Single-residue swaps in a three-helix minibinder against a CS domain-containing protein from Trichuris

The site addressed here posed a mixed chemical problem. Aromatic and aliphatic side chains on the target's strands and adjoining loops offered a greasy surface, but glutamates were scattered among them, with an arginine and a lysine close by. A binder therefore had to cover hydrophobic area while also answering charge, mostly negative, at the same face. The starting design was a 73-residue minibinder of three helices, and each mutant described below carried one swap made on the best design so far, called the template. Every structure and every binding effect reported here was inferred by computation; none was observed in an experiment.

Target, CS domain-containing protein from Trichuris: MSSVANNFSFPVCTTPWGFWWQTVGEVNIEIDIPKPVKASQIAAKILPGKIAFSVDGEVLLEGELFAPVHAEESVWTLEKGTMLRIMLSKASNSRSKGWSSLFADGSYAPDALTYDKMEKSLVLERFQVDNPAMDFSDAELSGNYHDGGPDLPS

Starting minibinder: SELKEIIEDLERRFDKLLKRGDFTPEEREKIKFYKKSFEYVKKSGMDDENKMRHLQSIKLKLIRLVKKHLRRQ

Modelled complex:
Amino acid sequence: MSSVANNFSFPVCTTPWGFWWQTVGEVNIEIDIPKPVKASQIAAKILPGKIAFSVDGEVLLEGELFAPVHAEESVWTLEKGTMLRIMLSKASNSRSKGWSSLFADGSYAPDALTYDKMEKSLVLERFQVDNPAMDFSDAELSGNYHDGGPDLPS
Amino acid sequence: SELKEIIEDLERRFDKLLKRGDFTPEEREKIKFYKKSFEYVKKSGMDDENKMRHLQSIKLKLIRLVKKHLRRQ
């Protein structure tokens, strides 16, 4: 069948500048840049508790993060000059609930339904990590994962 | 299409990375794991929006791995 994976919503938080979403180990941010720029025009600061991105001195996104990240394992790319993608590596691989907002002050919080979907997706991801393929932190992409997992169809 | 472009980009990146001899065994195993994940997503019945997000995540994970590798040199 066009499989359960076709019907699986990928829960994102929509923002005025783009989207963010999360996995157990990462926070992903997409920022839309209306007029194409070069990567050399991007000033990027990733600190354990803060990010700041600007283009030619104008702020694209800046704030204190909801929780700490590993700055040295966080990366960004610029696609076609118009899409800034940032992947922040969460410093805690805790089994606690996910980020309820992008920033510590509550900015860019998903609505309650979206947050509930995010938490359910994180629960599923954690269960998939607990299955036999211990080396696959991204279990939905492993050869052992088939949208329901071996023990928990989802 | 955008989906075709990212698939072709990832195929080129994996081809390059798997030919390099300077990765540690641990790094090489991660690259192979990401390659398997990439192949799974390509063959899946996922809709294009979900495919794009998974493929973009794989691309960023590869960039992160290369960045970490280069910092060791």
């Amino acid at each position: 069948m066009s499989s359960v994976a076709n019907n699986f919503s990928f829960p994102v938080c929509t923002t005025p500048w783009g989207f963010w979403w999360q996995t157990v180990g990462e926070v992903n941010i997409e920022i839309d840049i209306p007029k194409p720029v070069k990567a050399s025009q991007i000033a990027a600061k990733i600190l354990p508790g803060k990010i700041a991105f600007s283009v030619d001195g104008e702020v694209l996104l800046e704030g204190e993060l909801f929780a700490p990240v590993h700055a040295e394992e966080s990366v960004w790319t610029l696609e076609k000059g118009t899409m800034l993608r940032i992947m922040l590596s969460k410093a805690s691989n805790s089994r606690s609930k996910g980020w309820s907002s992008l920033f510590a002050d509550g900015s860019y919080a998903p609505d309650a339904l979206t947050y509930d979907k995010m938490e359910k997706s994180l629960v599923l991801e954690r269960f998939q990590v607990d299955n036999p393929a211990m080396d696959f932190s991204d279990a939905e992409l492993s050869g052992n994962y088939h949208d329901g997992g071996p023990d928990l169809p989802s | 299409s955008e989906l075709k472009e990212i698939i072709e980009d990832l195929e080129r990146r994996f081809d390059k990375l798997l030919k390099r001899g300077d990765f540690t065994p641990e790094e090489r195993e991660k690259i192979k794991f990401y390659k398997k994940s990439f192949e799974y997503v390509k063959k899946s019945g996922m809709d294009d929006e979900n495919k794009m997000r998974h493929l973009q995540s794989i691309k960023l994970k590869l960039i992160r791995l290369v960045k970490k590798h280069l910092r060791r040199q």

In the starting model, helix 3 of the binder carried most of the interface. Its L60 packed against the target's V75, T77, R85 and M87, and its R64 lay across the target's E26, E73 and V75, with a salt bridge to E26 and an H-bond to S89. Binder residues K59 and K68 formed salt bridges with target E79 and E73, and R53 packed on V12 and W21. Helix 1 contributed a single salt bridge, from E5 to target K80, and helix 2 reached L141 of the target through S37.

The first mutant was F33H, in helix 2 of the binder. Effect on affinity, F33H: beneficial, by prediction, and the swap was carried into the template. F33 had made no steady contact with the target, and H33 only grazed the target's F136. The binder also shifted in its predicted pose. So slight a contact does not account for the gain, whose cause remained open.

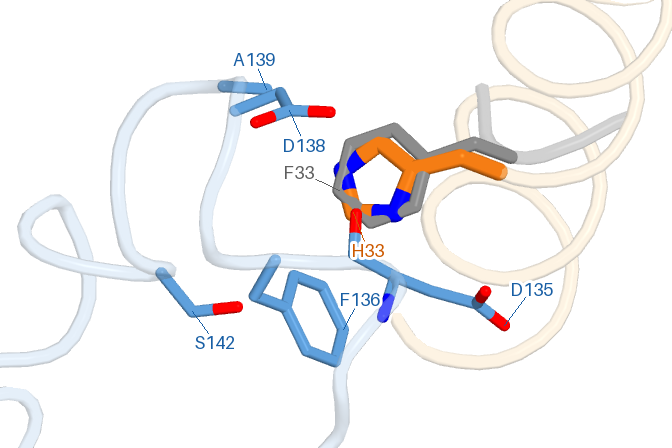
Close-up of F33H, with the old side chain in gray, the new one in orange and the target's residues, among them F136 and D138, in blue. Throughout, dashed lines are the polar contacts of just the one model drawn; the text counts only contacts that most of the models share.

The next swap, R53F, fell near the start of helix 3. Given R53F, the model would expect binding that is diminished, so R53 was kept. In the template R53 packed on the target's F10; F53 packed instead on F8 and W21 in a shifted pose. Elsewhere, binder N50 gained packing on F8, and Q56 and S57 gained H-bonds to target R85. These additions did not rescue the mutant, possibly because a positive charge had been lost from a surface rich in glutamate.

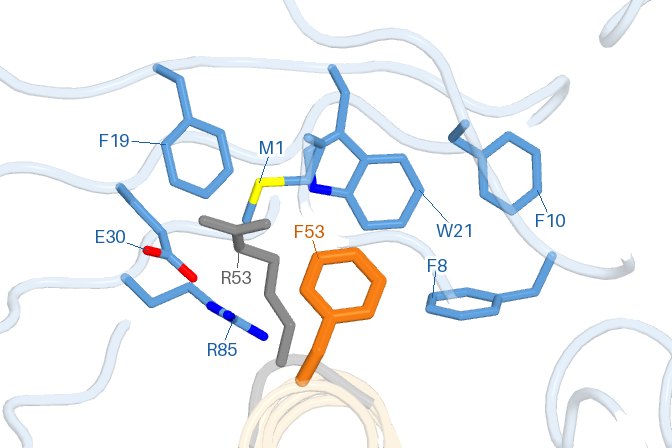
Close-up of R53F with target residues including F8, F10, W21 and E30.

The same position was then cut back to a methyl group in R53A. Annotation for the binder: R53A makes it bind the target worse, as far as the model can tell, and the template stood. A53 still packed on the target's F10, and Y40 of the binder gained an H-bond to target E140 as the pose moved. Like R53F, this mutant lacked the arginine's charge and length, which is a plausible common reason for the two losses.

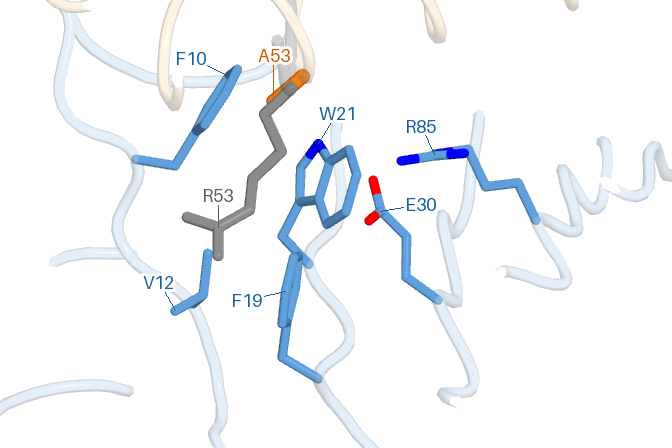
Close-up of R53A with target residues including F10, V12, W21 and E30.

K68R exchanged one positive side chain for another near the end of helix 3. For the K68R variant, predicted binding probably persists unchanged, and K68 was retained. The salt bridge with the target's E73 survived, and R68 also packed on that residue. In the shifted pose, binder Y40 and M46 gained packing on F8, and H54 gained an H-bond to the backbone of F8. The conserved charge probably explains why the swap was tolerated, though the extra contacts brought no predicted benefit.

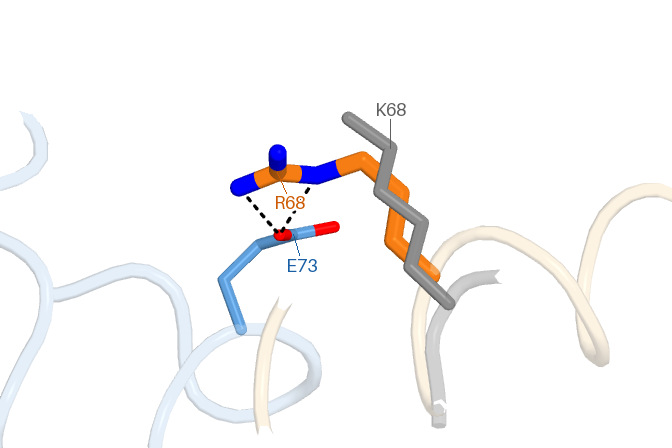
Close-up of K68R with the target's E73.

R64N shortened a central side chain of helix 3 and removed its charge. With R64N, predicted binding deteriorated severely versus the template, and the swap was discarded. R64 had packed on the target's E26, E73 and V75, paired with E26 in a salt bridge and H-bonded to S89. With N64, the model could no longer place the binder with confidence, so no replacement contacts can be described. Asparagine is polar but neutral and short, and probably could not stand in for both the charge and the reach of arginine.

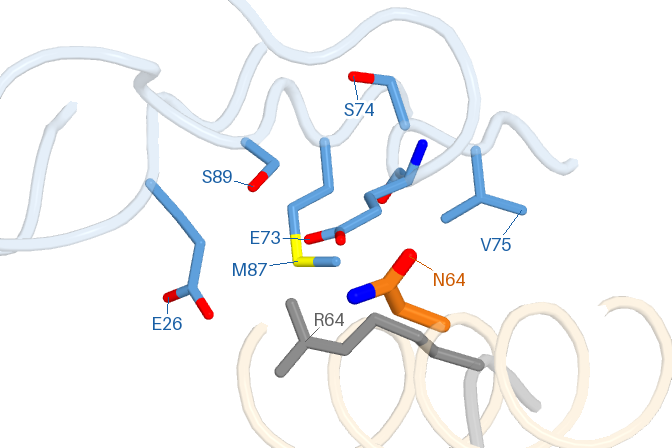
Close-up of R64N with target residues including E26, E73, V75 and S89.

N50G removed a side chain at the beginning of helix 3. Note on N50G: predicted binding goes down, and N50 stayed in the template. N50 had made only light contact with the target's loop residues N7, F8, S9 and F10, and G50 made no steady contact at all. The pose shifted as well. Since the lost contacts were weak, the flexibility that glycine brings to a helix may have contributed to the decline.

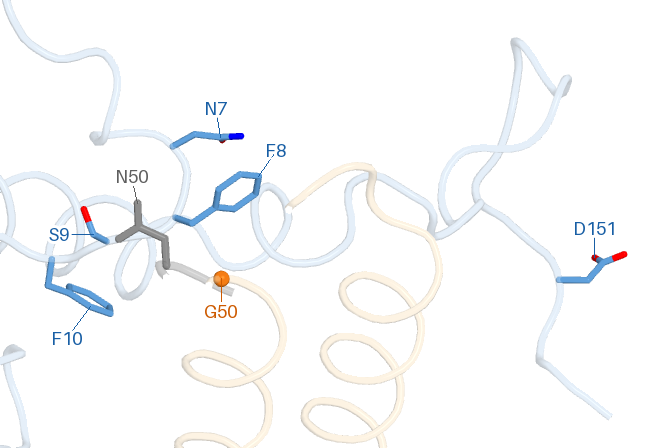
Close-up of N50G with target residues including N7, F8, S9 and F10.

Q56Y placed an aromatic ring in the middle of helix 3. Effect on affinity, Q56Y: beneficial, again as a prediction, and Y56 joined H33 in the template. Q56 had packed on the target's R85; Y56 packed on both R85 and E79, in a pose that had moved somewhat. The larger side chain probably covered more of the target, and an aromatic ring can sit favorably against the cation of an arginine.

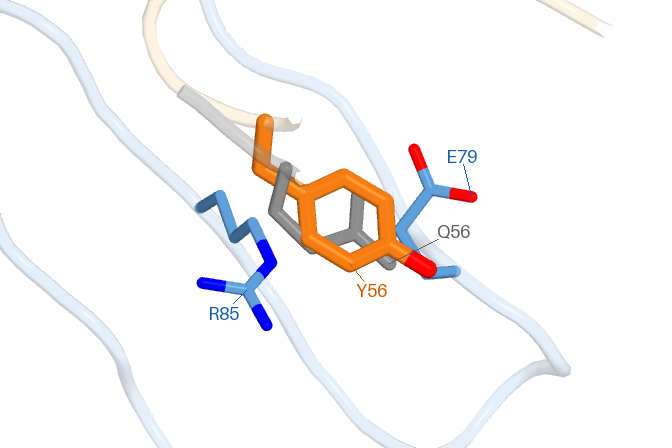
Close-up of Q56Y with the target's E79 and R85.

E26K reversed a charge in helix 2, at the binder's own residue 26, not the target's E26. Given E26K, the model would expect binding that is unaltered, and the template was left as it was. Neither the glutamate nor the lysine made steady contact with the target, although the pose shifted. The result is what one would expect of a side chain outside the interface.

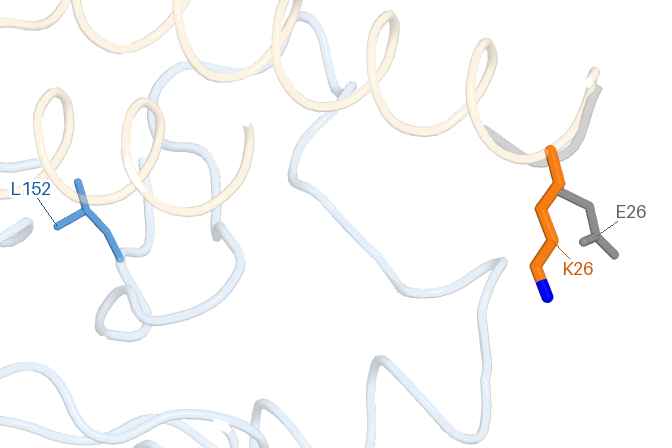
Close-up of E26K, in the binder, with the target's L152.

R64Y returned to the arginine in helix 3, this time with a large aromatic replacement. Annotation for the binder: R64Y makes it bind the target far worse in the model's estimate, so R64 was kept. The template's R64 still held its salt bridge to target E26, its H-bond to S89 and its packing on E26, E73 and V75. With Y64, no trustworthy placement of the binder emerged. A tyrosine has size and a polar hydroxyl but no positive charge, which probably left the nearby glutamates unanswered.

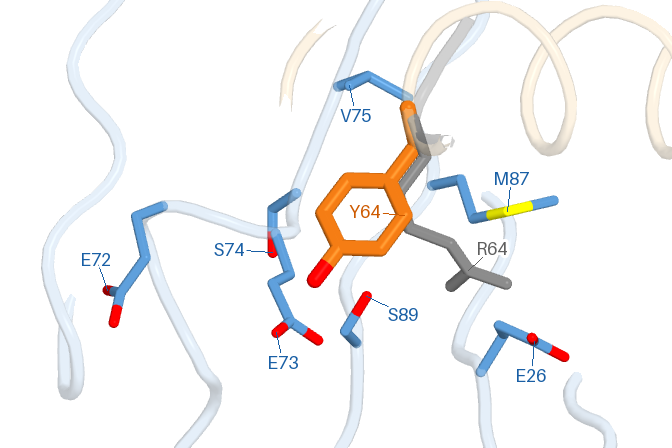
Close-up of R64Y, laid onto the earlier design's pose, with target residues including E26, E73, V75 and S89.

G45D introduced a negative charge in the loop between helices 2 and 3. For the G45D variant, binding to the target probably persists unchanged, according to the prediction, and G45 remained. Neither residue touched the target steadily, and only the pose shifted. The swap lay outside the contact surface, which is likely why it had so little effect.

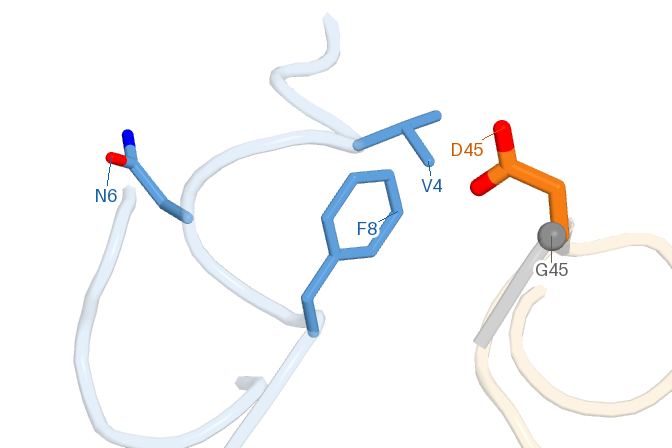
Close-up of G45D with the target's V4, N6 and F8.

S37V made a position on helix 2 more hydrophobic. With S37V, predicted binding held steady versus the template, which was not replaced. S37 had no steady contact in the template at this stage, whereas V37 packed on the target's L141. Binder N50 also gained an H-bond to S9, and Y56 gained packing on M83. The contacts alone would have suggested an improvement; why none was predicted is not clear from them.

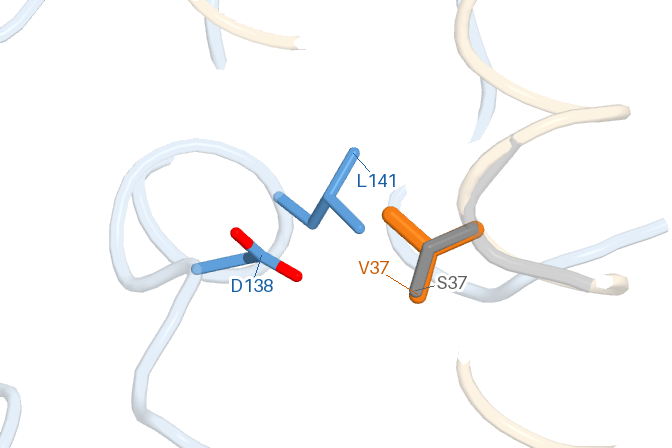
Close-up of S37V, with the old binder laid onto the new pose, and the target's D138 and L141.

L60F enlarged the main aliphatic residue of helix 3. Note on L60F: predicted binding goes down, and steeply, so L60 stayed. In the template L60 packed on the target's V75, W76, T77 and M87. With F60 the model gave no dependable placement. Both side chains are hydrophobic, so the difference probably lay in size and shape, the bulky ring fitting poorly where leucine had been accommodated.

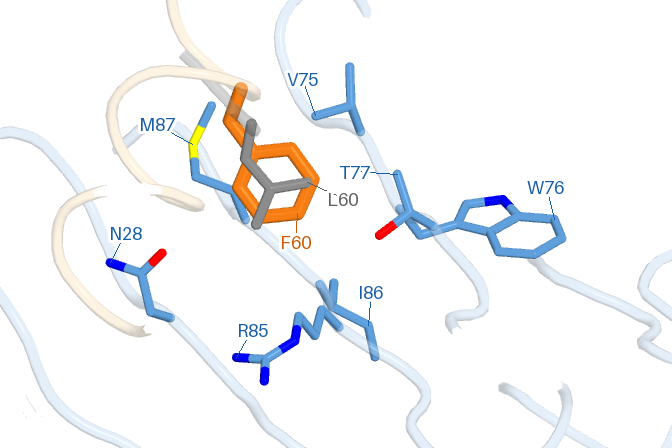
Close-up of L60F with target residues including V75, W76, T77 and M87.

R64F tested a purely hydrophobic ring at the arginine position of helix 3. Effect on affinity, R64F: strongly detrimental in the prediction, and the swap was rejected. R64 had combined packing on target E26, E73 and V75 with a salt bridge to E26 and an H-bond to S89. With F64, the binder again lost any confident pose. Phenylalanine could offer neither charge nor hydrogen bonding, a likely handicap beside two glutamates.

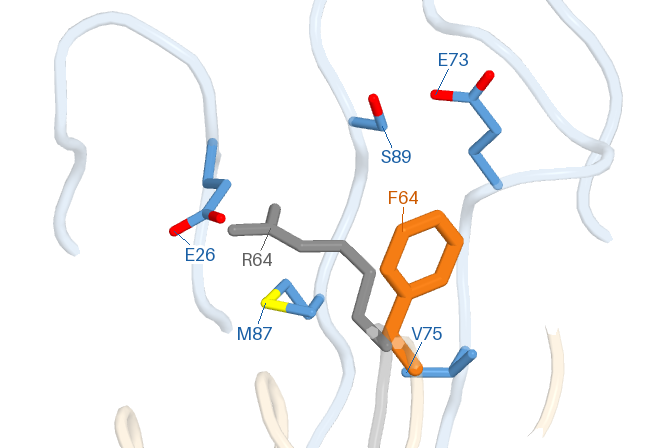
Close-up of R64F with the target's E26, E73, V75, M87 and S89.

E5F replaced the one interface residue of helix 1. Given E5F, the model would expect binding that is unaltered, and E5 was retained. E5 had formed a salt bridge with the target's K80; F5 made no steady contact, and the pose shifted. The loss of this bridge without a predicted penalty suggests that it contributed little, as is common for salt bridges exposed to water.

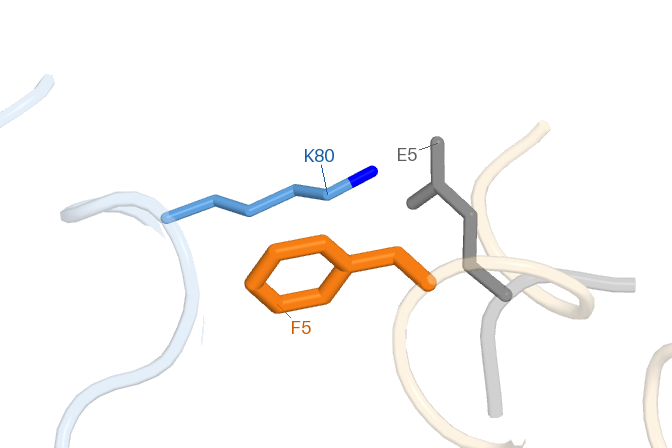
Close-up of E5F with the target's K80.

N50E put a longer, negatively charged side chain at the start of helix 3. Annotation for the binder: N50E makes it bind the target no differently, on the model's reckoning, and N50 was kept. N50 had packed on the target's S9, while E50 packed on both F8 and S9. Binder Y56 also gained packing on M83. Unlike glycine, glutamate kept a side chain at the loop and suits a helix, which may be why it was tolerated.

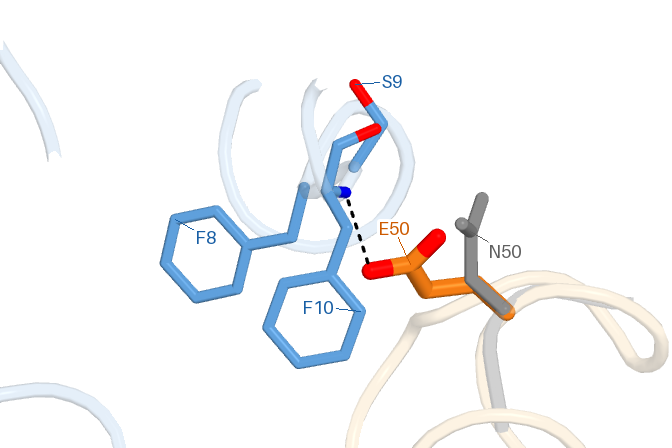
Close-up of N50E with the target's F8, S9 and F10.

R64K preserved the positive charge at position 64 of helix 3. For the R64K variant, predicted binding probably deteriorates, though less drastically than with the neutral replacements, and R64 stayed. K64 kept the salt bridge to target E26, the H-bond to S89 and the packing on V75, but lost the packing on E26 and E73. Elsewhere R53 gained packing on V12, and K61 a salt bridge with E26. Charge alone thus seemed insufficient; the broader head group of arginine probably mattered too.

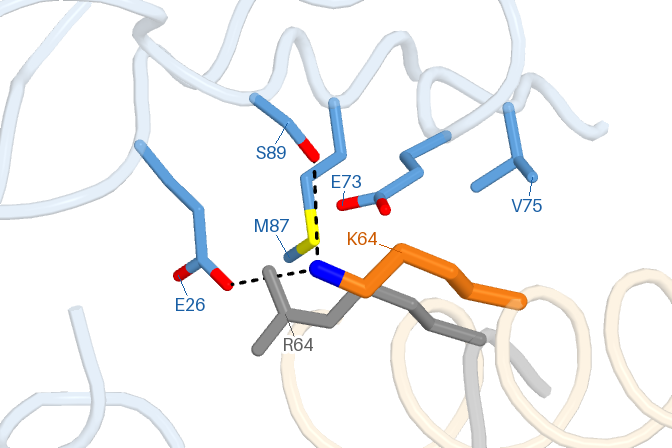
Close-up of R64K with the target's E26, E73, V75, M87 and S89.

S57Y introduced a second tyrosine in helix 3, beside Y56. With S57Y, predicted binding improved greatly over the template, and the swap was carried forward. S57 had merely brushed the target's M87. Y57 packed on F10, W21, T23, E26, N28 and M87, and H-bonded to T23 and E26. In the shifted pose, binder R53 also gained packing on V12 and W21 and a salt bridge with E30. A large aromatic side chain with a polar hydroxyl probably suited this mixed surface, where serine was too small to reach.

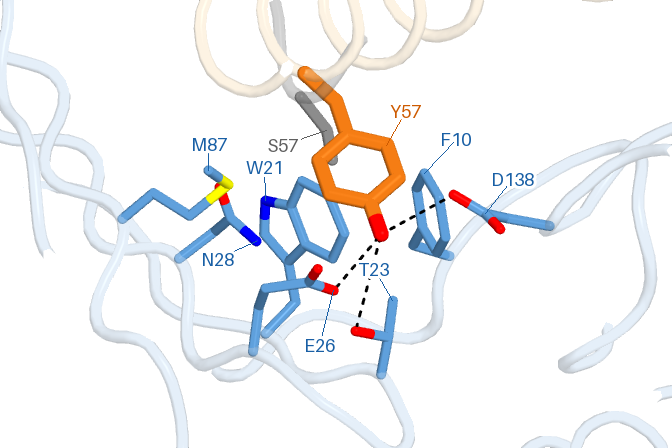
Close-up of S57Y with target residues including F10, W21, T23, E26, N28 and M87.

The S57Y mutant was the overall best, predicted to bind far better than the starting design, and it carried F33H, Q56Y and S57Y together.

Final minibinder: SELKEIIEDLERRFDKLLKRGDFTPEEREKIKHYKKSFEYVKKSGMDDENKMRHLYYIKLKLIRLVKKHLRRQ

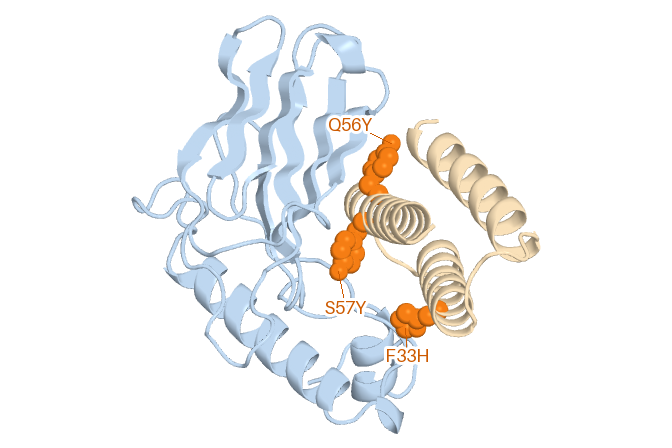
The whole final complex, with the target in pale blue, the binder in pale orange and the side chains that differ from the start shown as orange spheres.

Taken together, the predictions favored a binder whose third helix meets the target with both hydrophobic bulk and positive charge. Position 64 was the most demanding: arginine was preferred, lysine was a weaker substitute, and asparagine, tyrosine and phenylalanine were all severely penalized. Position 60 called for leucine, and the larger phenylalanine should be avoided there. Positions 56 and 57 favored tyrosine, the former against the target's E79 and R85, the latter across F10, W21, T23, E26, N28 and M87. At position 53, arginine was preferred over both phenylalanine and alanine, and in the final model it paired with target E30. Position 68 needed a positive charge facing E73, as far as lysine and arginine can show, since no neutral residue was tried.

Other positions were more forgiving. Position 50 accepted asparagine or glutamate but not glycine. The salt bridge from E5 to K80 appeared dispensable, and added packing on L141 from position 37 brought no predicted gain. Swaps at binder positions 26 and 45, away from the contacts, changed little. Histidine at position 33 was favored for reasons that the contacts do not reveal, so it offers no general rule. For further designs against this site, the predictions favor keeping the arginines and the leucine of helix 3 and filling the surface between them with tyrosine, rather than trading charge for grease.